The starting design is a 64-residue helical minibinder that lays its second helix across the strands of the target, a FlgO domain-containing protein from Gammaproteobacteria. All structures and binding outcomes described here are computed predictions, not measurements.

Target sequence: MGCSLPVRDQNLVTASYKAADALIAGAKELHLLDEQPRKNGIYTQQPILITSFVNIDDLQQSSTFGRIIGEQIGSRIAQQGYKVIEMKMRTGSIFVQEHTGELVLSRELREISYQHDAYAVVVGTYADSKDSAYVTAKLVRAKDSVVLSSYDYKVAVGPDTKQMLRKKR

Starting design: SELRRMAKKMSPEERFVMIAILATLVEKARKLRSRRLVRKYKRIFNEMFGDDPTAIRIFNRVVN

Predicted structure:
Amino acid sequence: MGCSLPVRDQNLVTASYKAADALIAGAKELHLLDEQPRKNGIYTQQPILITSFVNIDDLQQSSTFGRIIGEQIGSRIAQQGYKVIEMKMRTGSIFVQEHTGELVLSRELREISYQHDAYAVVVGTYADSKDSAYVTAKLVRAKDSVVLSSYDYKVAVGPDTKQMLRKKR
Amino acid sequence: SELRRMAKKMSPEERFVMIAILATLVEKARKLRSRRLVRKYKRIFNEMFGDDPTAIRIFNRVVN
């Protein structure tokens, strides 16, 4: 039986940790990730990059929800011993001018990105509805663009998650 | 175009991640049967990366 009253928030940490575990387990089962990526405090696997998850309806919008999901998935992957680097994409600099409909670049100063020689990247998207957010996460190998693992999941959207999906500063 | 100029300023890793994001968005839009969103994200991809054969290969591998 689903919720019988107004939709309540789901625990995002639990959902994000489950997604991270599923991504990693899928790739490890196929021998596409090291089983022991860290020995004696030294990383043996090249980094996994992760960035904020992107709303299907608005590529430009960097929601609190998309950022938190990316951070929690990254944190869980790091807990399993992989080197995780959070990459800040310049997509937050893209917006649509109201009068022209053109996408424009923000002129704000940005940190220079370094090449990390990443092994793979976690990319994610979500589509939100009134009571749910539908999230897709993919682990994509950098050298050949092969999708090593993919995981789809649904998150119940209550009042707190709804606010994370709406507000932008 | 401004999107093309932005894409040319991206590092190789930023380009890879953006291409993977756009491909994943197109895939999800197809599953949702939204012709509008498929068209939107394909147009953005073509404006940013349409002159780059490597980007096209990456996109096609990730989208399907």

Along helix 2, binder F16, V17, A20, I21 and L25 cover a largely hydrophobic surface that includes target V54, I56, M87, V121, V123 and V140. At one end, binder E13 hydrogen bonds to the target loop from H116 to A118. At the other, binder E27 pairs with target K138, and binder K28 lies against target T125 and Y126. Helices 3 and 4 touch the flanking loops at target I56 and S145, respectively.

## Round 1

With I21F+Y41L+I44M in place, the binder is predicted to fall far short of the starting design, the running best at this point. No reliable complex emerges, so the new contacts are unknown. Phenylalanine may crowd target V54 and V123, and leucine cannot replace the tyrosine's hydrogen bond to the backbone of target I56.

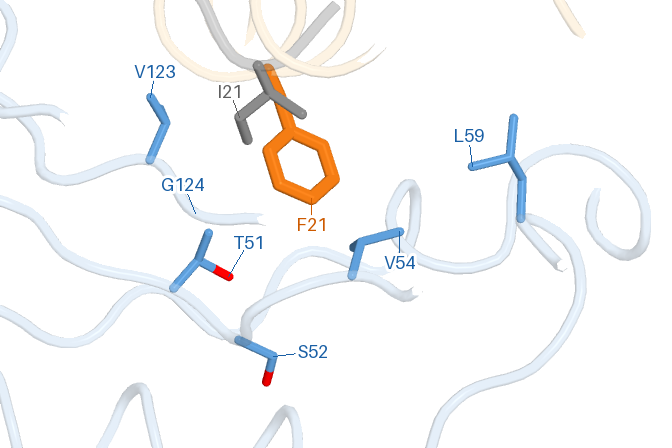
I21F is shown with the old side chain in gray, the new one in orange, and target residues including V54 and V123 in blue. These views use one predicted model apiece and draw its polar contacts as dashes; the text counts only contacts that most of the models share.

## Round 2

The prediction for E14Q+L25Y+I58A is, in short, much worse. Glutamine gives up the salt bridge to target R90, alanine only grazes target S145, and tyrosine reaches further, to target V54, L59 and F95. The binder shifts, and its E13 and F16 lose contacts, suggesting that the extra packing does not make up for a disturbed fit.

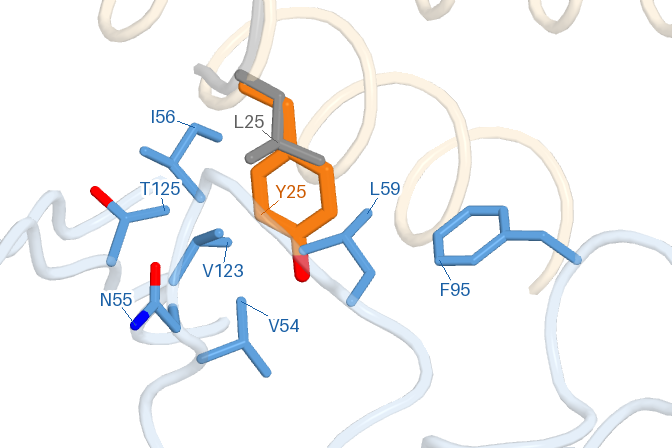
L25Y is shown beside target V54, I56, L59, F95 and T125.

## Round 3

In the E2I+M6I+F16S variant, predicted binding is far weaker than in the running best. The binder cannot be placed with confidence. Losing F16 is a plausible cause, since a small, polar serine could hardly cover target V121, V140 and A142, but the three changes are not separated.

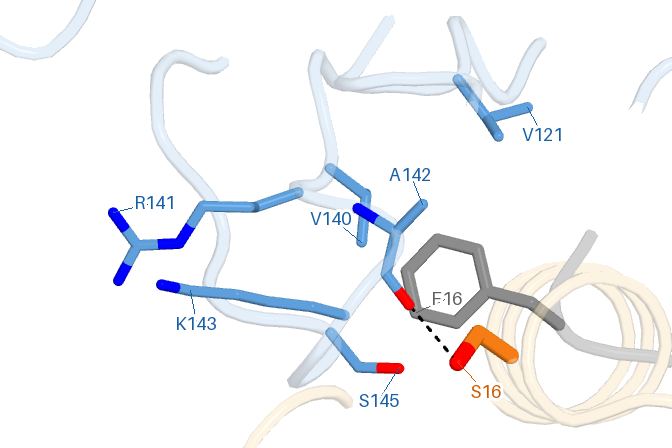
F16S is shown with target V121, V140, A142 and S145.

## Round 4

Applied to this binder, K28M is predicted to be highly beneficial. Methionine keeps the lysine's packing against target I56, T125 and Y126, and trades a hydrogen bond to target T136 for packing against A127, V135 and T136. This patch apparently prefers a nonpolar chain to a charge that is costly to remove from water. The variant becomes the running best.

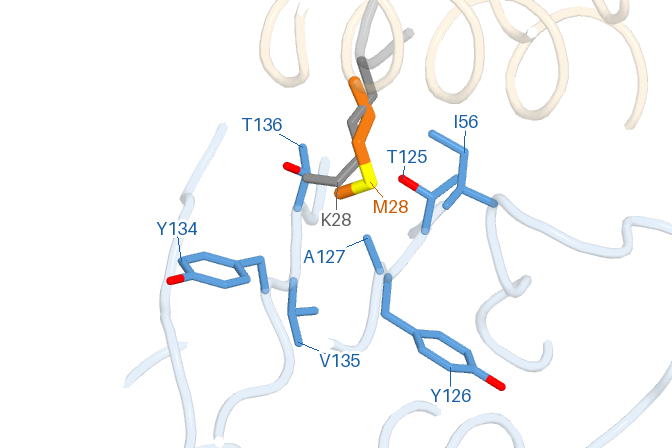
K28M is shown among target I56, T125, Y126, A127 and T136.

## Round 5

The E13L+V17M+I21W variant is expected to bind much more weakly than the running best. Leucine drops the hydrogen bond to target H116, methionine leaves target M87 and M89, and tryptophan extends to target I94 and F95. Binder E14 and M18 also lose packing, as though the larger side chains keep the helix from settling.

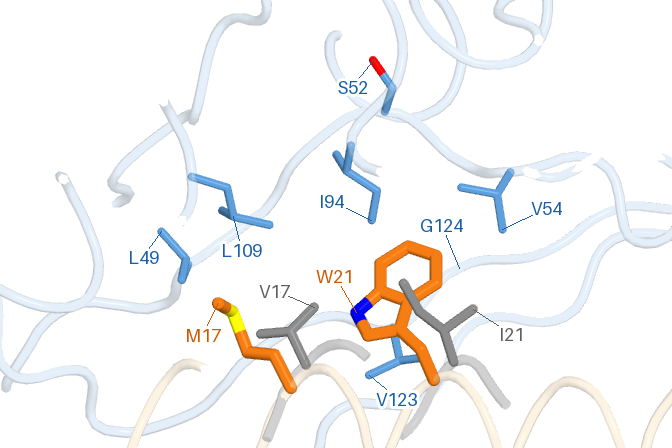
I21W and V17M are shown near target L49, V54, I94, L109 and V123.

## Round 6

With M6R+E13D+M28A in place, the binder is predicted to underperform the running best by a wide margin. Arginine gains a hydrogen bond to the backbone of target I94, and aspartate bonds to the backbone of target H116 instead of its side chain. Alanine retains only target I56 from the methionine's broad footprint, a loss that may contribute but is not isolated.

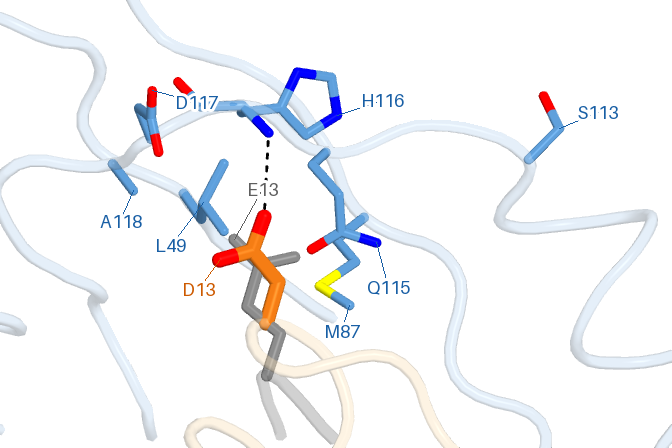
E13D is shown beside target L49, Q115, H116 and D117.

## Round 7

In a word, the predicted effect of L37N is neutral. Asparagine still rests against target I56 and adds a hydrogen bond to target D57. At the rim of the interface, that bond may merely replace one with water. The running best still carries K28M alone.

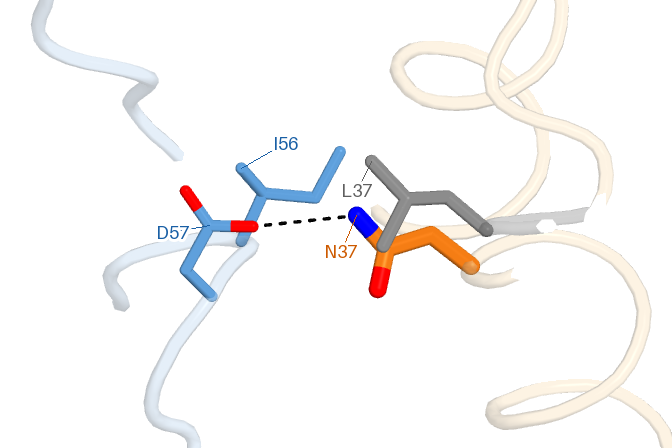
L37N is shown next to target I56 and D57.

## Round 8

In the I21L+L25G+K40P variant, modelled binding is weaker than in the running best. Leucine preserves the contacts with target V54 and V123, but glycine surrenders most of the packing against target V54, I56 and T125. Glycine and proline also tend to destabilize helices, which may outweigh the proline's new contacts with target V96 and G101.

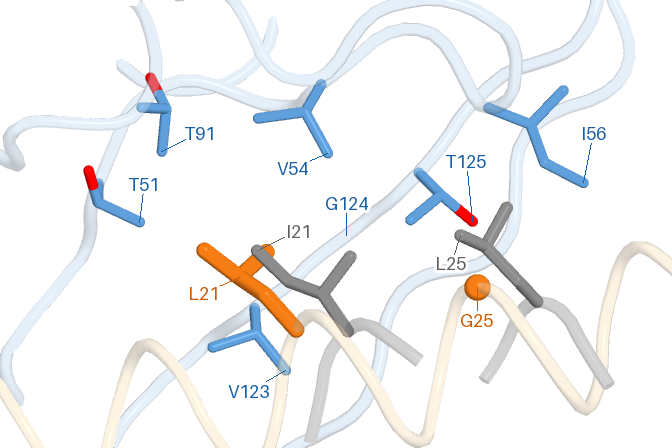
I21L and L25G are shown with target V54, I56, V123 and T125.

## Round 9

Applied together, M28F+K31R+L37N are predicted to benefit binding. Phenylalanine covers much of the methionine's patch, exchanging target A127 and V135 for Y134. Arginine keeps the salt bridge to target D152 and adds a hydrogen bond to target T136, despite approaching the positive K138. Asparagine again bonds to target D57. Since L37N alone is neutral, the gain probably comes from one or both of the other changes. All three are carried forward.

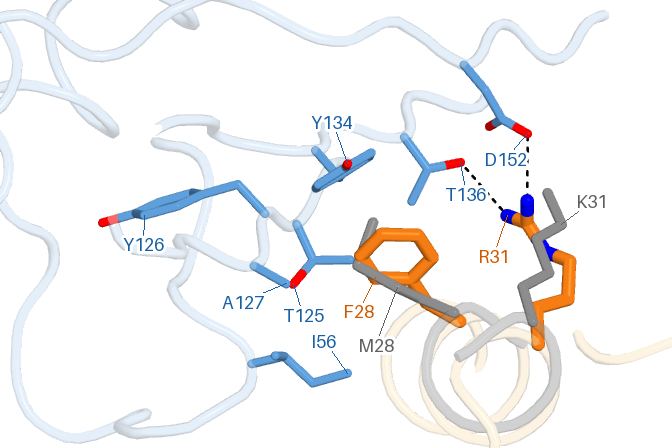
M28F and K31R are shown near target Y126, Y134, T136 and D152.

## Round 10

The I21L+E27D+I58G variant is expected to bind more strongly than the running best. Position 21 moves from target T91 and V123 to V54, aspartate packs against target K138 while keeping the salt bridge, and glycine nearly loses touch with target S145. Binder F16, A20 and V62 gain contacts with target R141, V140 and K138, respectively, so the smaller side chains may allow closer seating. This variant becomes the running best.

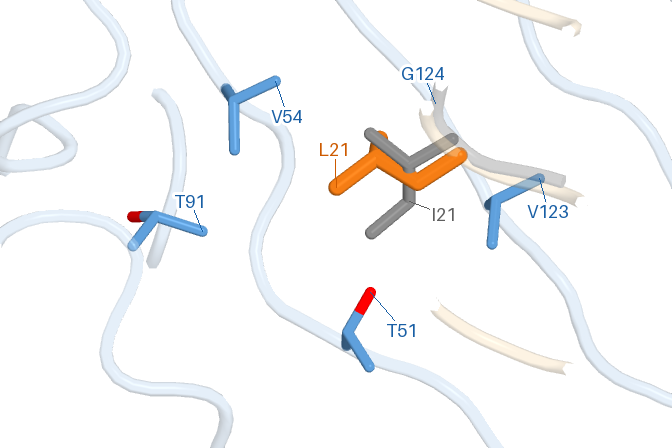
I21L is shown among target T51, V54, T91 and V123.

## Round 11

With E13Y+L21I+T24L in place, the binder is predicted to underperform the running best. Tyrosine bonds to target D117 and A118 but loses the glutamate's bonds to H116, while isoleucine returns to target V123. Leucine spreads from target K138 across the neighbouring strand. The binder shifts, and its E14 and V17 lose packing, perhaps to accommodate the tyrosine ring.

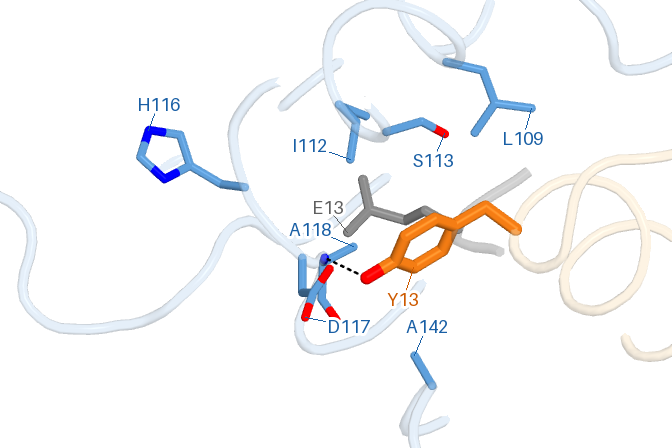
E13Y is shown beside target L109, H116, D117 and A118.

## Round 12

The computed outcome of M6E+T24L+R31K is best summed up as neutral. Leucine again adds packing, against target V123, G124, T125 and T136. However, glutamate leaves target L105, and lysine lacks the arginine's hydrogen bond to target T136. Gains and losses may cancel, or each may be small, and none of the changes is kept.

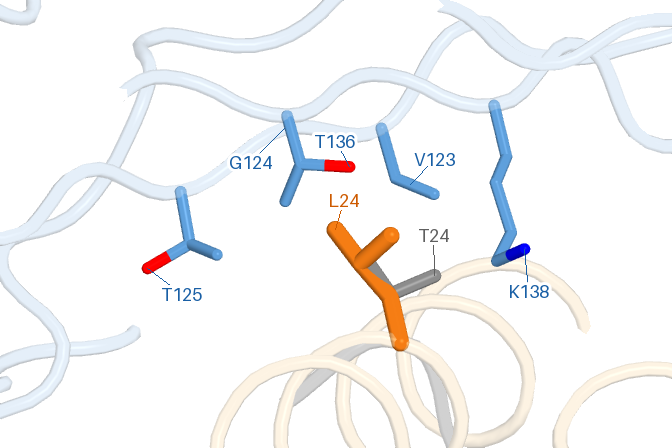
T24L is shown over target V123, T125, T136 and K138.

## Round 13

In the E14L+T24F+R36W variant, predicted binding is much weaker than in the running best. Leucine loses most of the glutamate's packing against target M87 and I112, and tryptophan finds no stable partner. Phenylalanine contacts the target strands broadly, but binder A20 comes away from target V123 and V140, suggesting that the ring props up the helix.

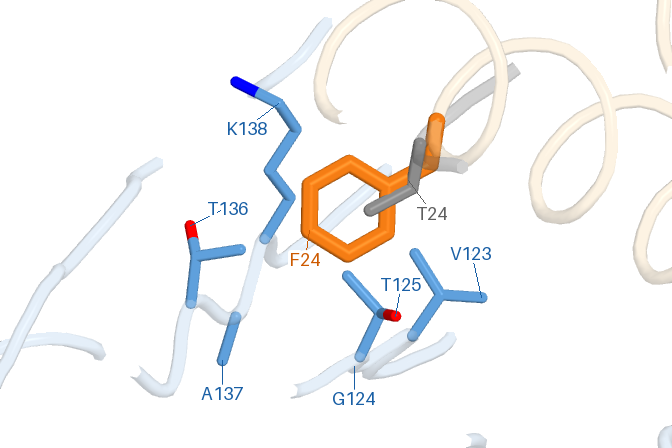
T24F is shown with target V123, T125, T136, A137 and K138.

## Round 14

Applied to the running best, M6E+F28A+R31K is predicted to be neutral, and it is not adopted. Glutamate stays against target L105, and lysine keeps the salt bridge to target D152 but not the bond to T136. Alanine sheds nearly all of the ring's packing, while binder L21 gains target V123. The contacts do not explain why so much loss is tolerated, but a large residue at position 28 appears dispensable here.

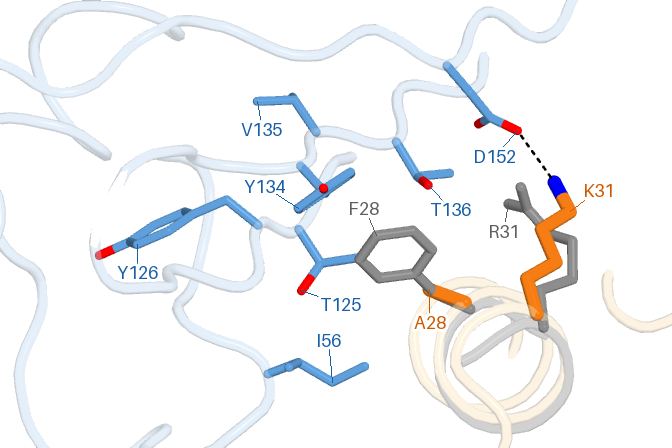
F28A and R31K are shown near target I56, Y126, T136 and D152.

## Round 15

The V62F variant is expected to bind more weakly than the running best. Phenylalanine retains target K138, V140 and V147, but both it and binder R61 lose their packing against target S145. Because this change stands alone, it suggests that a compact side chain fits better where helix 4 meets the loop.

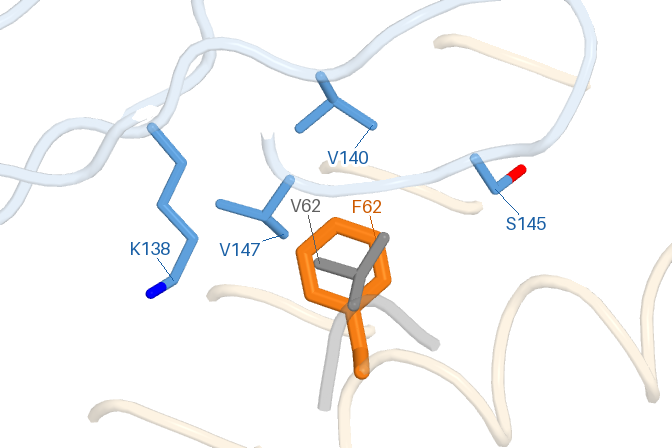
V62F is shown beside target K138, V140, S145 and V147.

## Round 16

With M18V+T24Y+K40W in place, the binder is predicted to fare far worse than the running best. Its placement is too uncertain to read new contacts. Tyrosine may be too bulky beside target K138, echoing round 13, and valine may fall short of target M89 and I94, which the methionine reaches.

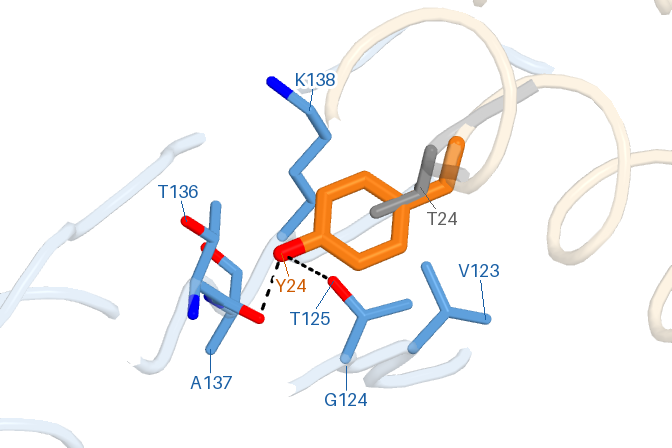
T24Y is shown with target V123, T125, T136 and K138.

## Round 17

For E13L+N37H+V63A, the prediction in a word is neutral, and the running best stands. Leucine keeps only target L49, forfeiting the glutamate's hydrogen bonds. Histidine bonds to target D57 and adds packing against target I56, while position 63 still has no steady contact. Unless histidine compensates, the bonds from binder E13 matter less than the structure suggests.

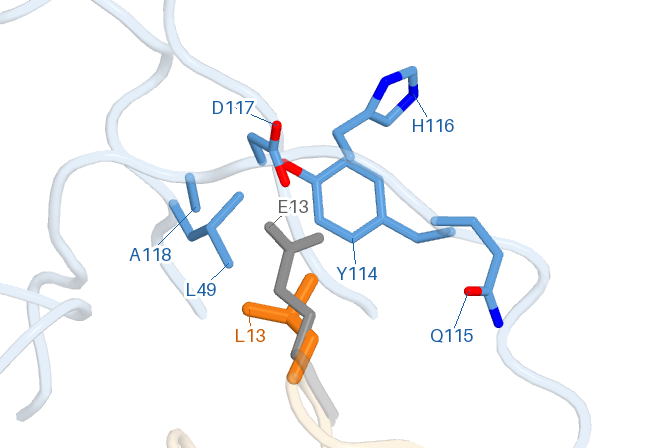
E13L is shown near target L49, Q115, H116 and A118.

## Round 18

In the P12A+A20E+N37R variant, computed binding is weaker than in the running best. Position 12 still only brushes target Q115, and arginine forms a salt bridge with target D57. Glutamate gains a hydrogen bond to target S145 but sits among target V121, V123 and V140, where burying a charge probably costs more than the new bonds repay.

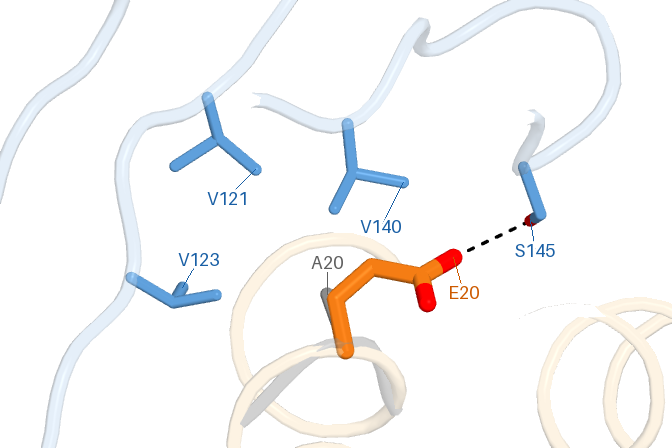
A20E is shown among target V121, V123, V140 and S145.

## Round 19

Applied to this binder, V17L+L25V+D27W is predicted to be detrimental. Position 17 keeps its partners, but the shorter valine at 25 loses target V54 and I56. Tryptophan trades the salt bridge to target K138 for wider packing, and binder R31 loses its bond to target T136. Either the hydrophobic or the polar losses could be responsible.

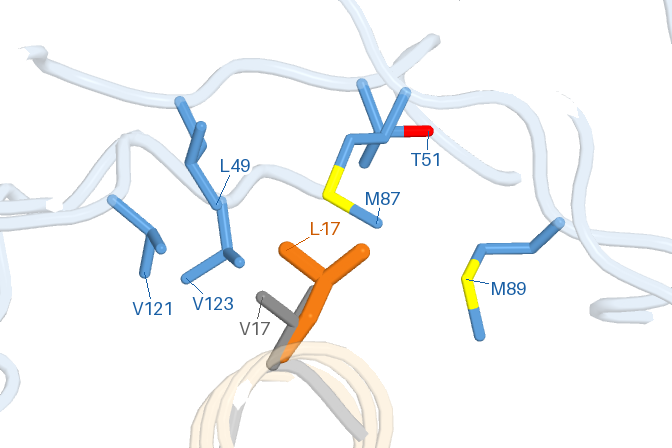
V17L is shown beside target M87, M89 and V121.

## The final design and its interface

The best design overall comes from round 10 and carries I21L+E27D+K28F+K31R+L37N+I58G relative to the start. It is predicted to bind far better than the starting design, with a confidently modelled interface.

Final design: SELRRMAKKMSPEERFVMIALLATLVDFARRLRSRRNVRKYKRIFNEMFGDDPTAIRGFNRVVN

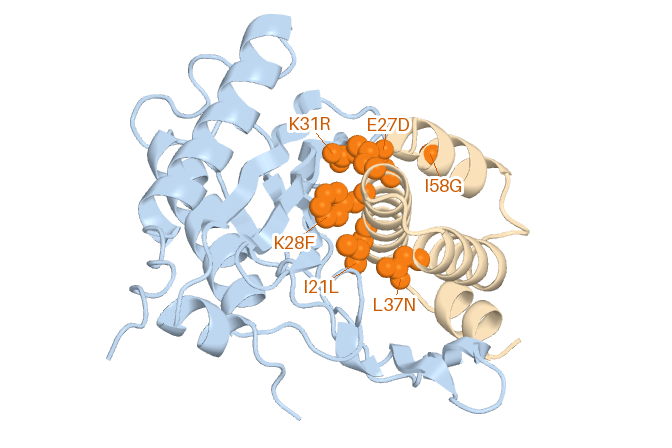
The whole final complex is shown with the target in pale blue, the binder in pale orange, and side chains that differ from the start as orange spheres.

The predictions favor a helix with a closely fitting hydrophobic face. Binder F16, V17 and a small A20 cover the region around target V121, V123 and V140, while leucines at 21 and 25 meet the patch around target V54 and I56. Position 28 offers the clearest single gain, from replacing lysine with a nonpolar residue. Methionine and phenylalanine both suit it, and alanine is tolerated in one of two combinations.

Around this core, the favored design places an acidic residue at 27 against target K138 and a basic one at 31 against target D152. Binder Y41 and a compact V62 engage the flanking loops. Hydrogen bonds from binder E13 and N37 fit the rim but appear less decisive.

The predictions argue against phenylalanine at 62. Less certainly, since these changes come in combinations, they also disfavor aromatic rings at 21, 24 or 25, a charge at 20, and smaller side chains at 16 or 25. Extra contacts at one position seem to help only when the rest of the binder stays seated.